The target was an ATP synthase F1 complex delta/epsilon subunit N-terminal domain-containing protein from Candidatus Levybacteria.

Target sequence: MKPKLNSRTISVVIKNKDGVVFEGDAKALTSINEKGIFDVLPLHENFVSVVRDFIRIHKANGTSQDIKIGEGVIKVIQNKVNVYVGFRA

Starting nanobody (VHH), numbered sequentially along the chain: QVQLQESGGGLVQAGGSLRLSCAASRSLTSLSIMNWYRQPPGMQRELVATIISGDVAFYADSVKGRFTISRDRARNTVYLQMNSLKPEDTGVYYCNAYDYPPDRYGPDEYWGQGTQVTVSS

In silico complex, binder last:
């Protein structure tokens, strides 16, 4: 069994060239890449991808926030999710 | 569980139009994301259009300006209006849904069985 980590959330940071657009914990993240819609849940495998159109942050309180974006890159390592976006949608 | 059923496919000449429908067996939450994918002959499936909360829509570059995704929440149905069809639009079109129940961790995902669209030159 793996160690007791806080595995119920992912730590999300979204940045553009001007700074941080979003920073916080989430239950999940949803976006679009060249293959389609994808999710990042806690304990997701390491993952690097293009993202586009929107990022949905599914918050722990059951609400969600949709952030319109142009195009960017997401990097997922364990429960840390870093996104760099270039433009507004 | 939710079942998705596509309809409206068929054979059409280039320049023509078709409207696809995707009926869900029950209503989905207001946060649901609905998608249309297509699989051209001999190629991988690709995302065509997405509609998210507030009926905000997104499209693949290859279909922008020609295709429109919309939904009728009263009928639990999502549509894809396809205008100015080209032979390159030929393929099997699949409806896909992500539903976000408030009492669950992560989304439920559903797929339809597909409907064939053939565009002759």
């Amino acid at each position: 069994m793996k160690p007791k980590l806080n595995s119920r959330t992912i730590s999300v940071v979204i940045k553009n060239k001007d700074g941080v657009v979003f920073e916080g914990d989430a239950k999940a993240l949803t976006s679009i890449n060249e293959k389609g819609i994808f999710d990042v849940l806690p304990l997701h495998e390491n993952f690097v991808s293009v993202v586009r159109d929107f990022i949905r942050i599914h918050k722990a309180n059951g609400t969600s926030q949709d952030i319109k974006i142009g195009e960017g890159v997401i990097k997922v390592i364990q429960n840390k999710v870093n996104v760099y976006v270039g433009f507004r949608a | 569980q939710v079942q998705l059923q596509e309809s409206g496919g068929g054979l059409v000449q280039a320049g023509g139009s078709l409207r696809l429908s995707c009926a869900a067996s029950r209503s989905l939450t207001s946060l649901s994301i609905m998608n249309w994918y297509r699989q051209p002959p001999g190629m991988q499936r690709e995302l065509v259009a997405t509609i998210i909360s507030g009926d905000v829509a997104f499209y693949a570059d290859s279909v922008k300006g020609r295709f429109t995704i919309s939904r009728d929440r009263a009928r639990n149905t999502v549509y894809l209006q396809m205008n100015s069809l080209k032979p390159e639009d030929t393929g099997v079109y699949y409806c896909n849904a992500y539903d976000y129940p408030p009492d669950r961790y992560g989304p439920d995902e559903y797929w339809g069985q597909g409907t064939q669209v053939t565009v002759s030159s």

All structures and binding outcomes here are computational predictions, and none was measured.

The first mutant, S53Y, was predicted to weaken binding greatly relative to the starting nanobody. Ser53, in the binder's CDR2, had donated a hydrogen bond to target Asp66. With tyrosine there, the complex could not be modelled reliably, so there were no new contacts to interpret. Tyrosine also has a hydroxyl, but carries it on a bulky ring much farther from the backbone, and it may not have fitted where serine did. The starting design remained the parent, the best design so far and the basis for the next edit.

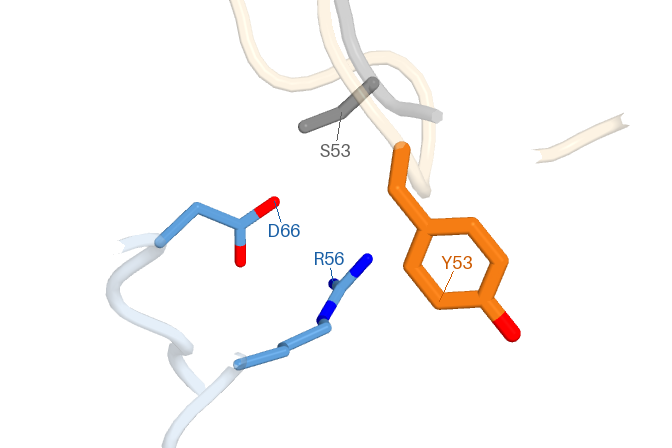
S53Y near target Arg56 and Asp66, with the old side chain in gray, the new one in orange and target residues in blue. Only one of the repeated predictions is pictured each time, with dashes for its possible hydrogen bonds; the text goes by what most predictions agree on, which may be fewer bonds.

L31D+Y100R was predicted to strengthen binding greatly. In CDR1, Asp31 kept the backbone hydrogen bond that Leu31 had made to target Arg56. In CDR3, Tyr100 had hydrogen-bonded to target Thr30 and rested against target His58, whereas Arg100 found no consistent partner. Binder Pro107 also lost contact with target Asp39. These contacts did not explain the gain. A negative charge near the target's Arg56 may have helped, but the effects of the two edits could not be separated. Both were carried into the new parent.

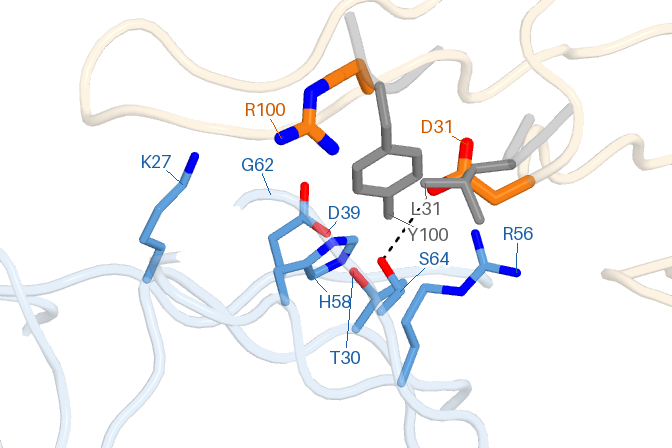
L31D+Y100R, with target residues including Thr30, Asp39, Arg56 and His58.

With F58H, in CDR2, predicted binding became much weaker. The binder's Phe58 had lain against target Asp53 and Phe54. Histidine kept the Asp53 contact and added a hydrogen bond to it, but no longer reached Phe54. Nearby, binder Ile52 lost target Asp66 and binder Val56 lost target Lys68. A hydrogen bond that must compete with water was probably poor compensation for the packing of a nonpolar ring. Phe58 was retained.

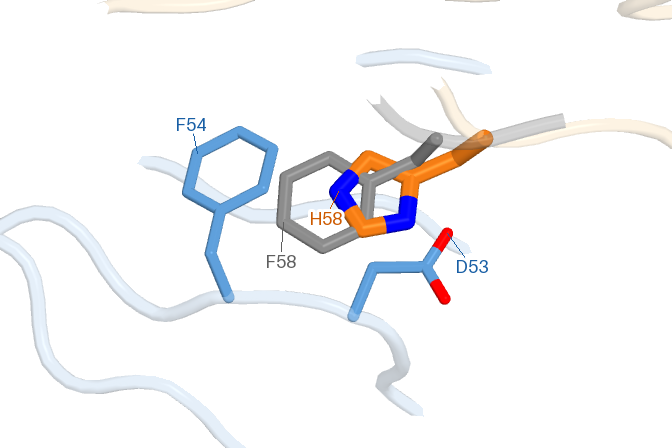
F58H beside target Asp53 and Phe54.

D31M was predicted to weaken binding. Met31 preserved the backbone hydrogen bond to target Arg56 and added side-chain contact with that residue, but the nanobody shifted on the target. A long, hydrophobic side chain may have suited this spot beside an arginine less well than a short, polar one, despite touching more of the target. The parent kept Asp31.

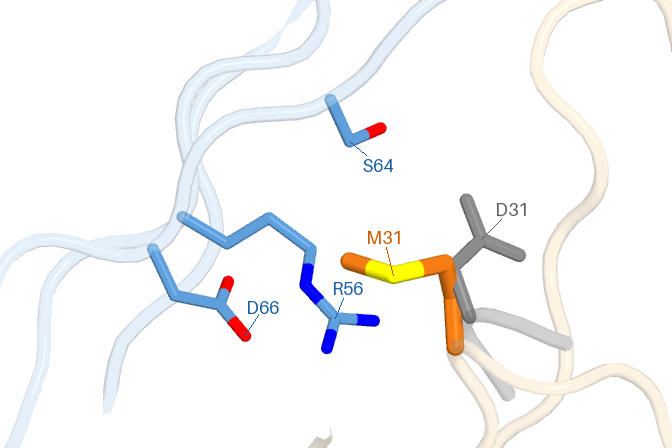
D31M with target Arg56, Ser64 and Asp66.

For I52P+Y98Q, the prediction was a large loss of binding. In the parent, CDR2 Ile52 had contacted target Phe54 and Asp66, while CDR3 Tyr98 had leaned on target Ile37. The mutant gave no dependable model of the complex. Proline restricts the backbone and glutamine offers less nonpolar surface than tyrosine, so either edit could have been responsible. Neither was kept.

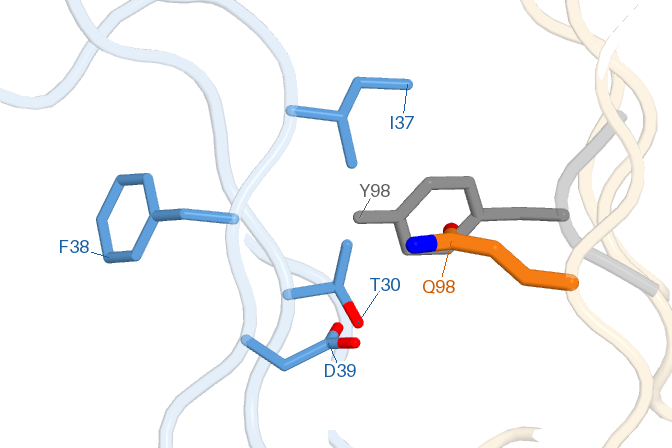
The Y98Q edit with target Thr30, Ile37, Phe38 and Asp39.

Y98R, made alone, was predicted to strengthen binding. Arg98 still lay against target Ile37 and now formed a salt bridge with target Asp39. Arginine could plausibly do both jobs because its hydrocarbon stem can cover a nonpolar neighbor while its charged tip reaches an acid. The rest of CDR3 also engaged more closely: Arg100 met target His58, the Pro102 backbone hydrogen-bonded to target Lys27, and Tyr105 hydrogen-bonded to the backbone of target Arg8. Although binder Thr50 lost its contact with target Ile32, this mutant became the parent.

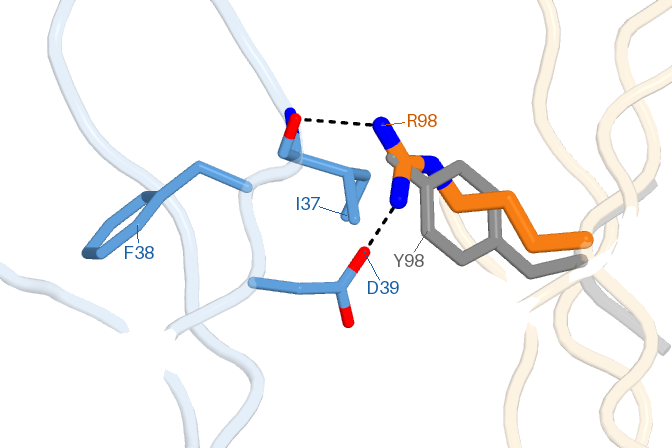
Y98R alongside target Ile37, Phe38 and Asp39.

F58L weakened predicted binding. Leucine touched both target Asp53 and Phe54, as phenylalanine had, but binder Val56 again lost target Lys68. Hydrophobic character alone therefore seemed insufficient. The broad, flat ring of phenylalanine may have fitted this surface better and supported the neighboring part of CDR2. The edit was discarded.

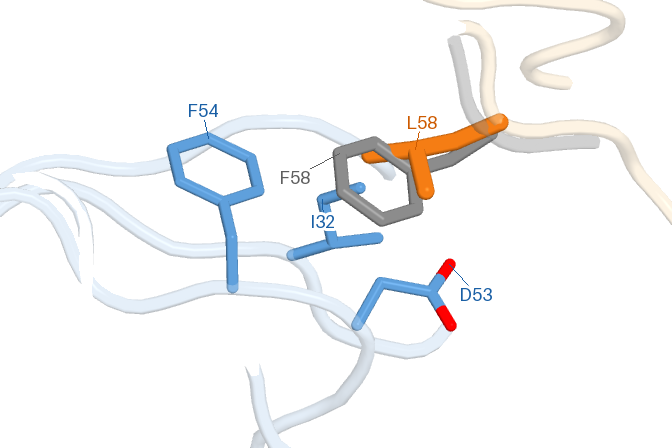
F58L with target Ile32, Asp53 and Phe54.

S53Y+Y105F was predicted to bind far more weakly than the parent. Binder Ser53 had by this stage been hydrogen-bonding to target Arg56. CDR3 Tyr105 had nestled against target Arg8, Lys27 and Pro42, with a hydrogen bond to the Arg8 backbone. In the mutant the nanobody moved, and Tyr53 lay against a different patch, target Asn16 and Lys17, hydrogen-bonding to the backbones of Lys17 and Val85. Phe105 had no persistent contact. Also lost were the packing of binder Asn35 on target Ile37, a salt bridge from binder Arg100 to target Asp39, and the bond from binder Pro102 to target Lys27.

Since S53Y had already been damaging alone, this result could not establish what the Tyr105 hydroxyl was worth. Both edits were dropped.

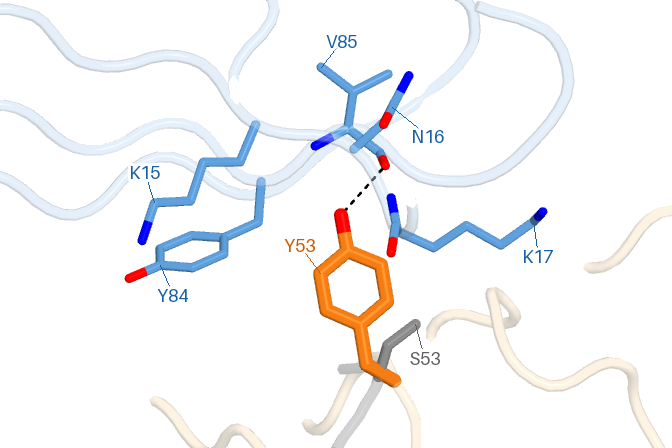
S53Y, with the old binder laid onto the new pose, near target Lys15, Asn16, Lys17, Tyr84 and Val85.

F58V was predicted to weaken binding. The short valine touched target Asp53 but not Phe54, and the contact between binder Val56 and target Lys68 disappeared once more. Histidine, leucine and valine had now all fallen short of phenylalanine, suggesting that this position needed a side chain both large and nonpolar. Phe58 stayed.

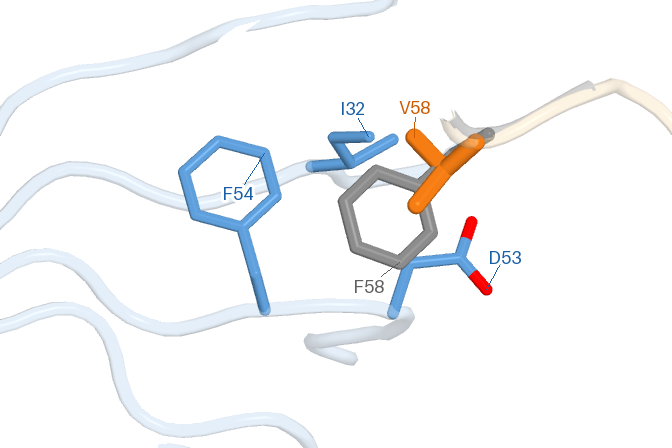
F58V with target Ile32, Asp53 and Phe54.

The mutant V56I+R100Y was predicted to strengthen binding. Ile56, in CDR2, only grazed target Lys68, which Val56 had contacted more firmly. Returning to tyrosine at binder position 100 exchanged the salt bridge to target Asp39 for hydrogen bonds to target Thr30 and Asp39, while preserving contact with target His58. Binder Pro102 also settled against target Gly62.

With Arg98 already supplying a positive charge to target Asp39, a hydroxyl may have been more useful there than another arginine. That would show how an edit's value can depend on its neighbors, although a contribution from V56I could not be excluded. Both edits passed into the new parent.

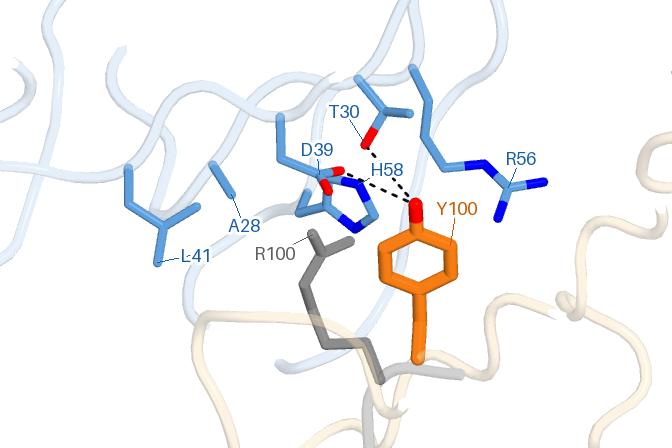
The R100Y edit among target Thr30, Asp39, Arg56 and His58.

D103F left predicted binding essentially unchanged. Aspartate and phenylalanine at this CDR3 position each only brushed target Lys27. Indifference to such different chemistry suggested that the side chain lay outside the working interface. The parent kept Asp103.

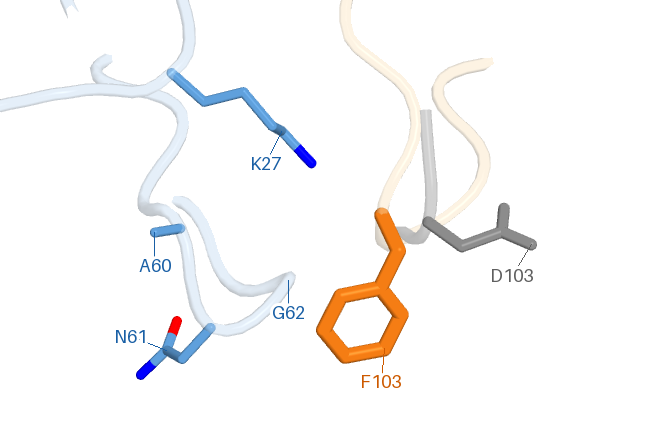
D103F near target Lys27, Ala60, Asn61 and Gly62.

A large drop in predicted binding followed T50F. The small Thr50 of CDR2 had sat at the edge of contact with target Ile32, Ile37 and Phe54. Phenylalanine pressed against all of these and target Asp53, and binder Asp31 gained a hydrogen bond to target Ser64. However, binder Asn35 lost target Ile37, framework Tyr37 lost its hydrogen bond to the backbone of that same residue, and framework Leu47 lost target Gly36. The ring probably acted as a wedge, making contacts of its own while prying its neighbors away. Thr50 was retained.

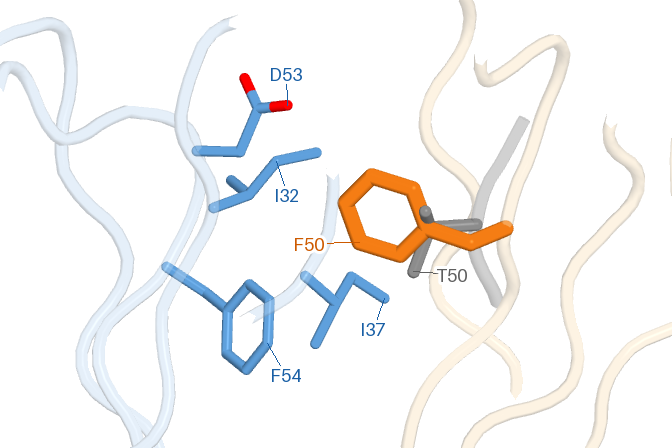
T50F among target Ile32, Ile37, Asp53 and Phe54.

D31T was predicted to make no appreciable difference to binding. Threonine kept the backbone hydrogen bond to target Arg56, while binder Ile56 gained contact with target Lys68 and binder Tyr100 with target Asp39. A negative charge at position 31 thus appeared dispensable. Together with the methionine result, this pointed to a preference for a short, polar side chain. Asp31 stayed in the parent.

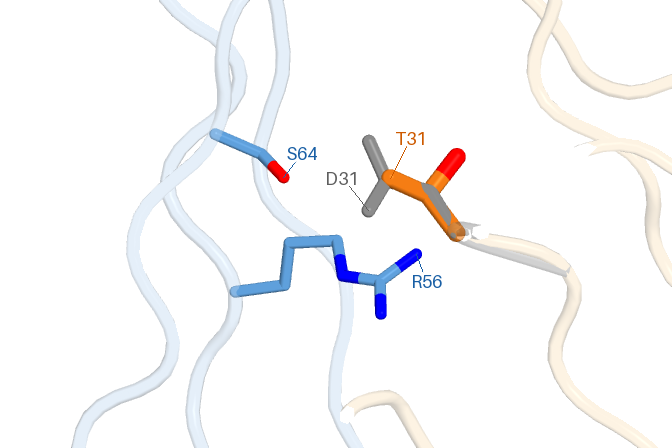
D31T beside target Arg56 and Ser64.

P101F, in CDR3, was predicted to strengthen binding. Neither proline nor phenylalanine made more than glancing contact with target Lys27. Binder Ile56 gained packing against target Lys68, and binder Tyr100 against target Asp39, but the same changes had brought no benefit with D31T. The contacts therefore left the gain unexplained, although removing proline's backbone constraint may have let the loop sit more comfortably. This mutant became the parent.

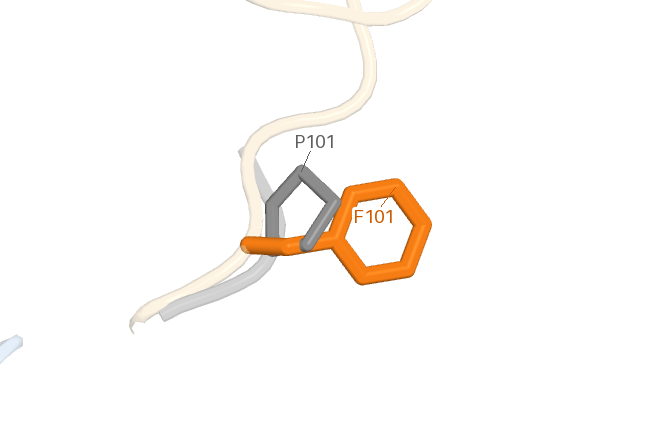
P101F, with no target residue close enough to be drawn.

T50W+I56Y was predicted to weaken binding sharply. Binder Thr50 had been touching target Ile32, and tryptophan extended that contact to target Asp53 and Phe54, with a hydrogen bond to Asp53. Binder Tyr56 kept isoleucine's contact with target Lys68 and added a hydrogen bond to it, and binder Asp31 again bonded to target Ser64. The added contacts did not account for the loss. Crowding at position 50 would be consistent with T50F, but I56Y may also have contributed. Neither edit was carried forward.

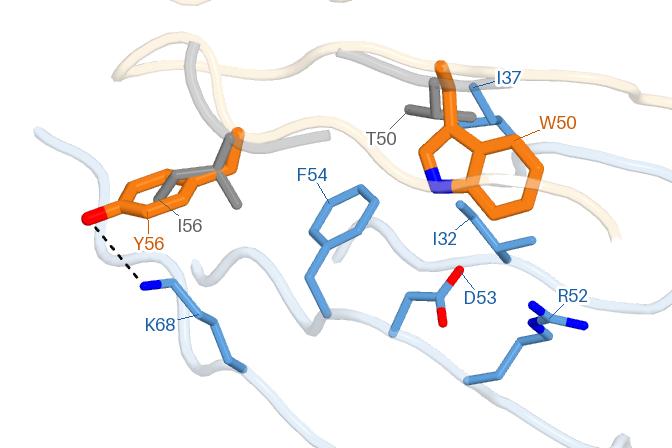
T50W+I56Y with target residues including Ile32, Asp53, Phe54 and Lys68.

With Y100M, binding was predicted to weaken greatly. Tyr100 had hydrogen-bonded to target Thr30 and Asp39 and packed against Asp39 and His58, whereas methionine held no lasting contact. Binder Phe101 now touched target His58, but binder Pro102 lost target Lys27 and Gly62, and binder Thr50 lost target Ile32. Unlike tyrosine or arginine, methionine has no hydrogen-bond donor in its side chain, which may have left this stretch of CDR3 without a hold on the polar patch. Tyr100 was kept.

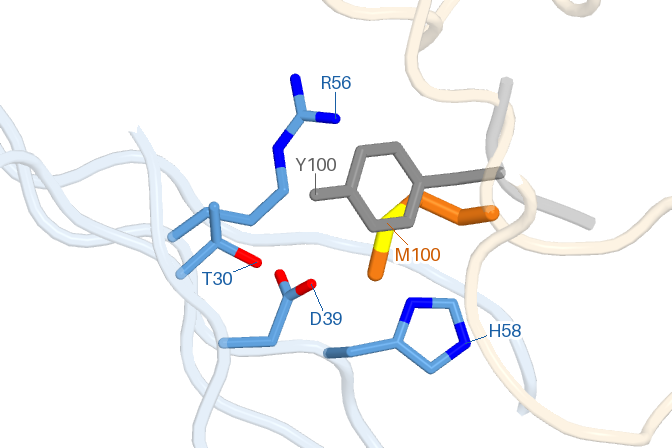
Y100M with target Thr30, Asp39, Arg56 and His58.

The best design overall was the parent established by P101F. It carried L31D+V56I+Y98R+P101F, with position 100 back at its original tyrosine. Its interface was modelled with confidence, and it was predicted to bind far more strongly than the starting nanobody.

Final sequence: QVQLQESGGGLVQAGGSLRLSCAASRSLTSDSIMNWYRQPPGMQRELVATIISGDIAFYADSVKGRFTISRDRARNTVYLQMNSLKPEDTGVYYCNARDYFPDRYGPDEYWGQGTQVTVSS

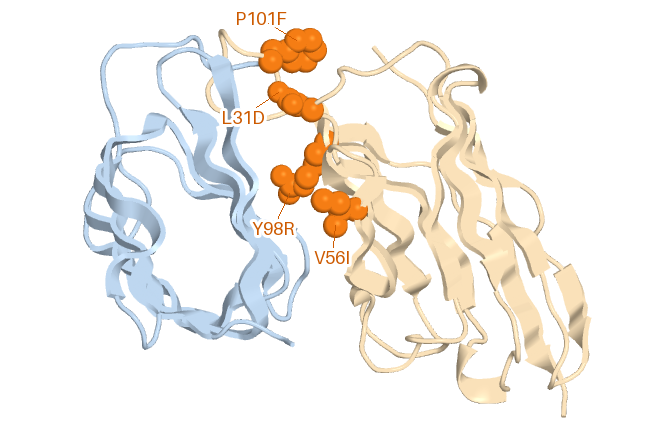
The whole final complex, with the target in pale blue, the binder in pale orange and the side chains that differ from the start as orange spheres.

The predictions favored a binder that met target Asp39 with complementary chemistry from CDR3. Arginine at 98 supplied a salt bridge while covering target Ile37, and tyrosine at 100 supplied hydrogen bonds to target Thr30 and Asp39 and a ring against target His58. Farther along the loop, the backbones of Pro102 and Arg104 bonded to target Lys27, and Tyr105 lay among target Leu5, Asn6, Arg8, Lys27, Leu41 and Pro42. Phenylalanine was preferred to proline at 101, while position 103 appeared tolerant.

Around target Phe54, the favored surface was nonpolar, formed by binder Ile33, Ile52 and especially Phe58. Small, polar residues suited binder positions 31 and 53 beside target Arg56. A compact Thr50 appeared to leave room for binder Asn35, Tyr37 and Leu47 to meet target Ile32, Gly36 and Ile37. The predictions argued against bulky rings at 50 or 53, methionine at 31 or 100, and smaller or more polar replacements for Phe58, even when such edits made new contacts of their own.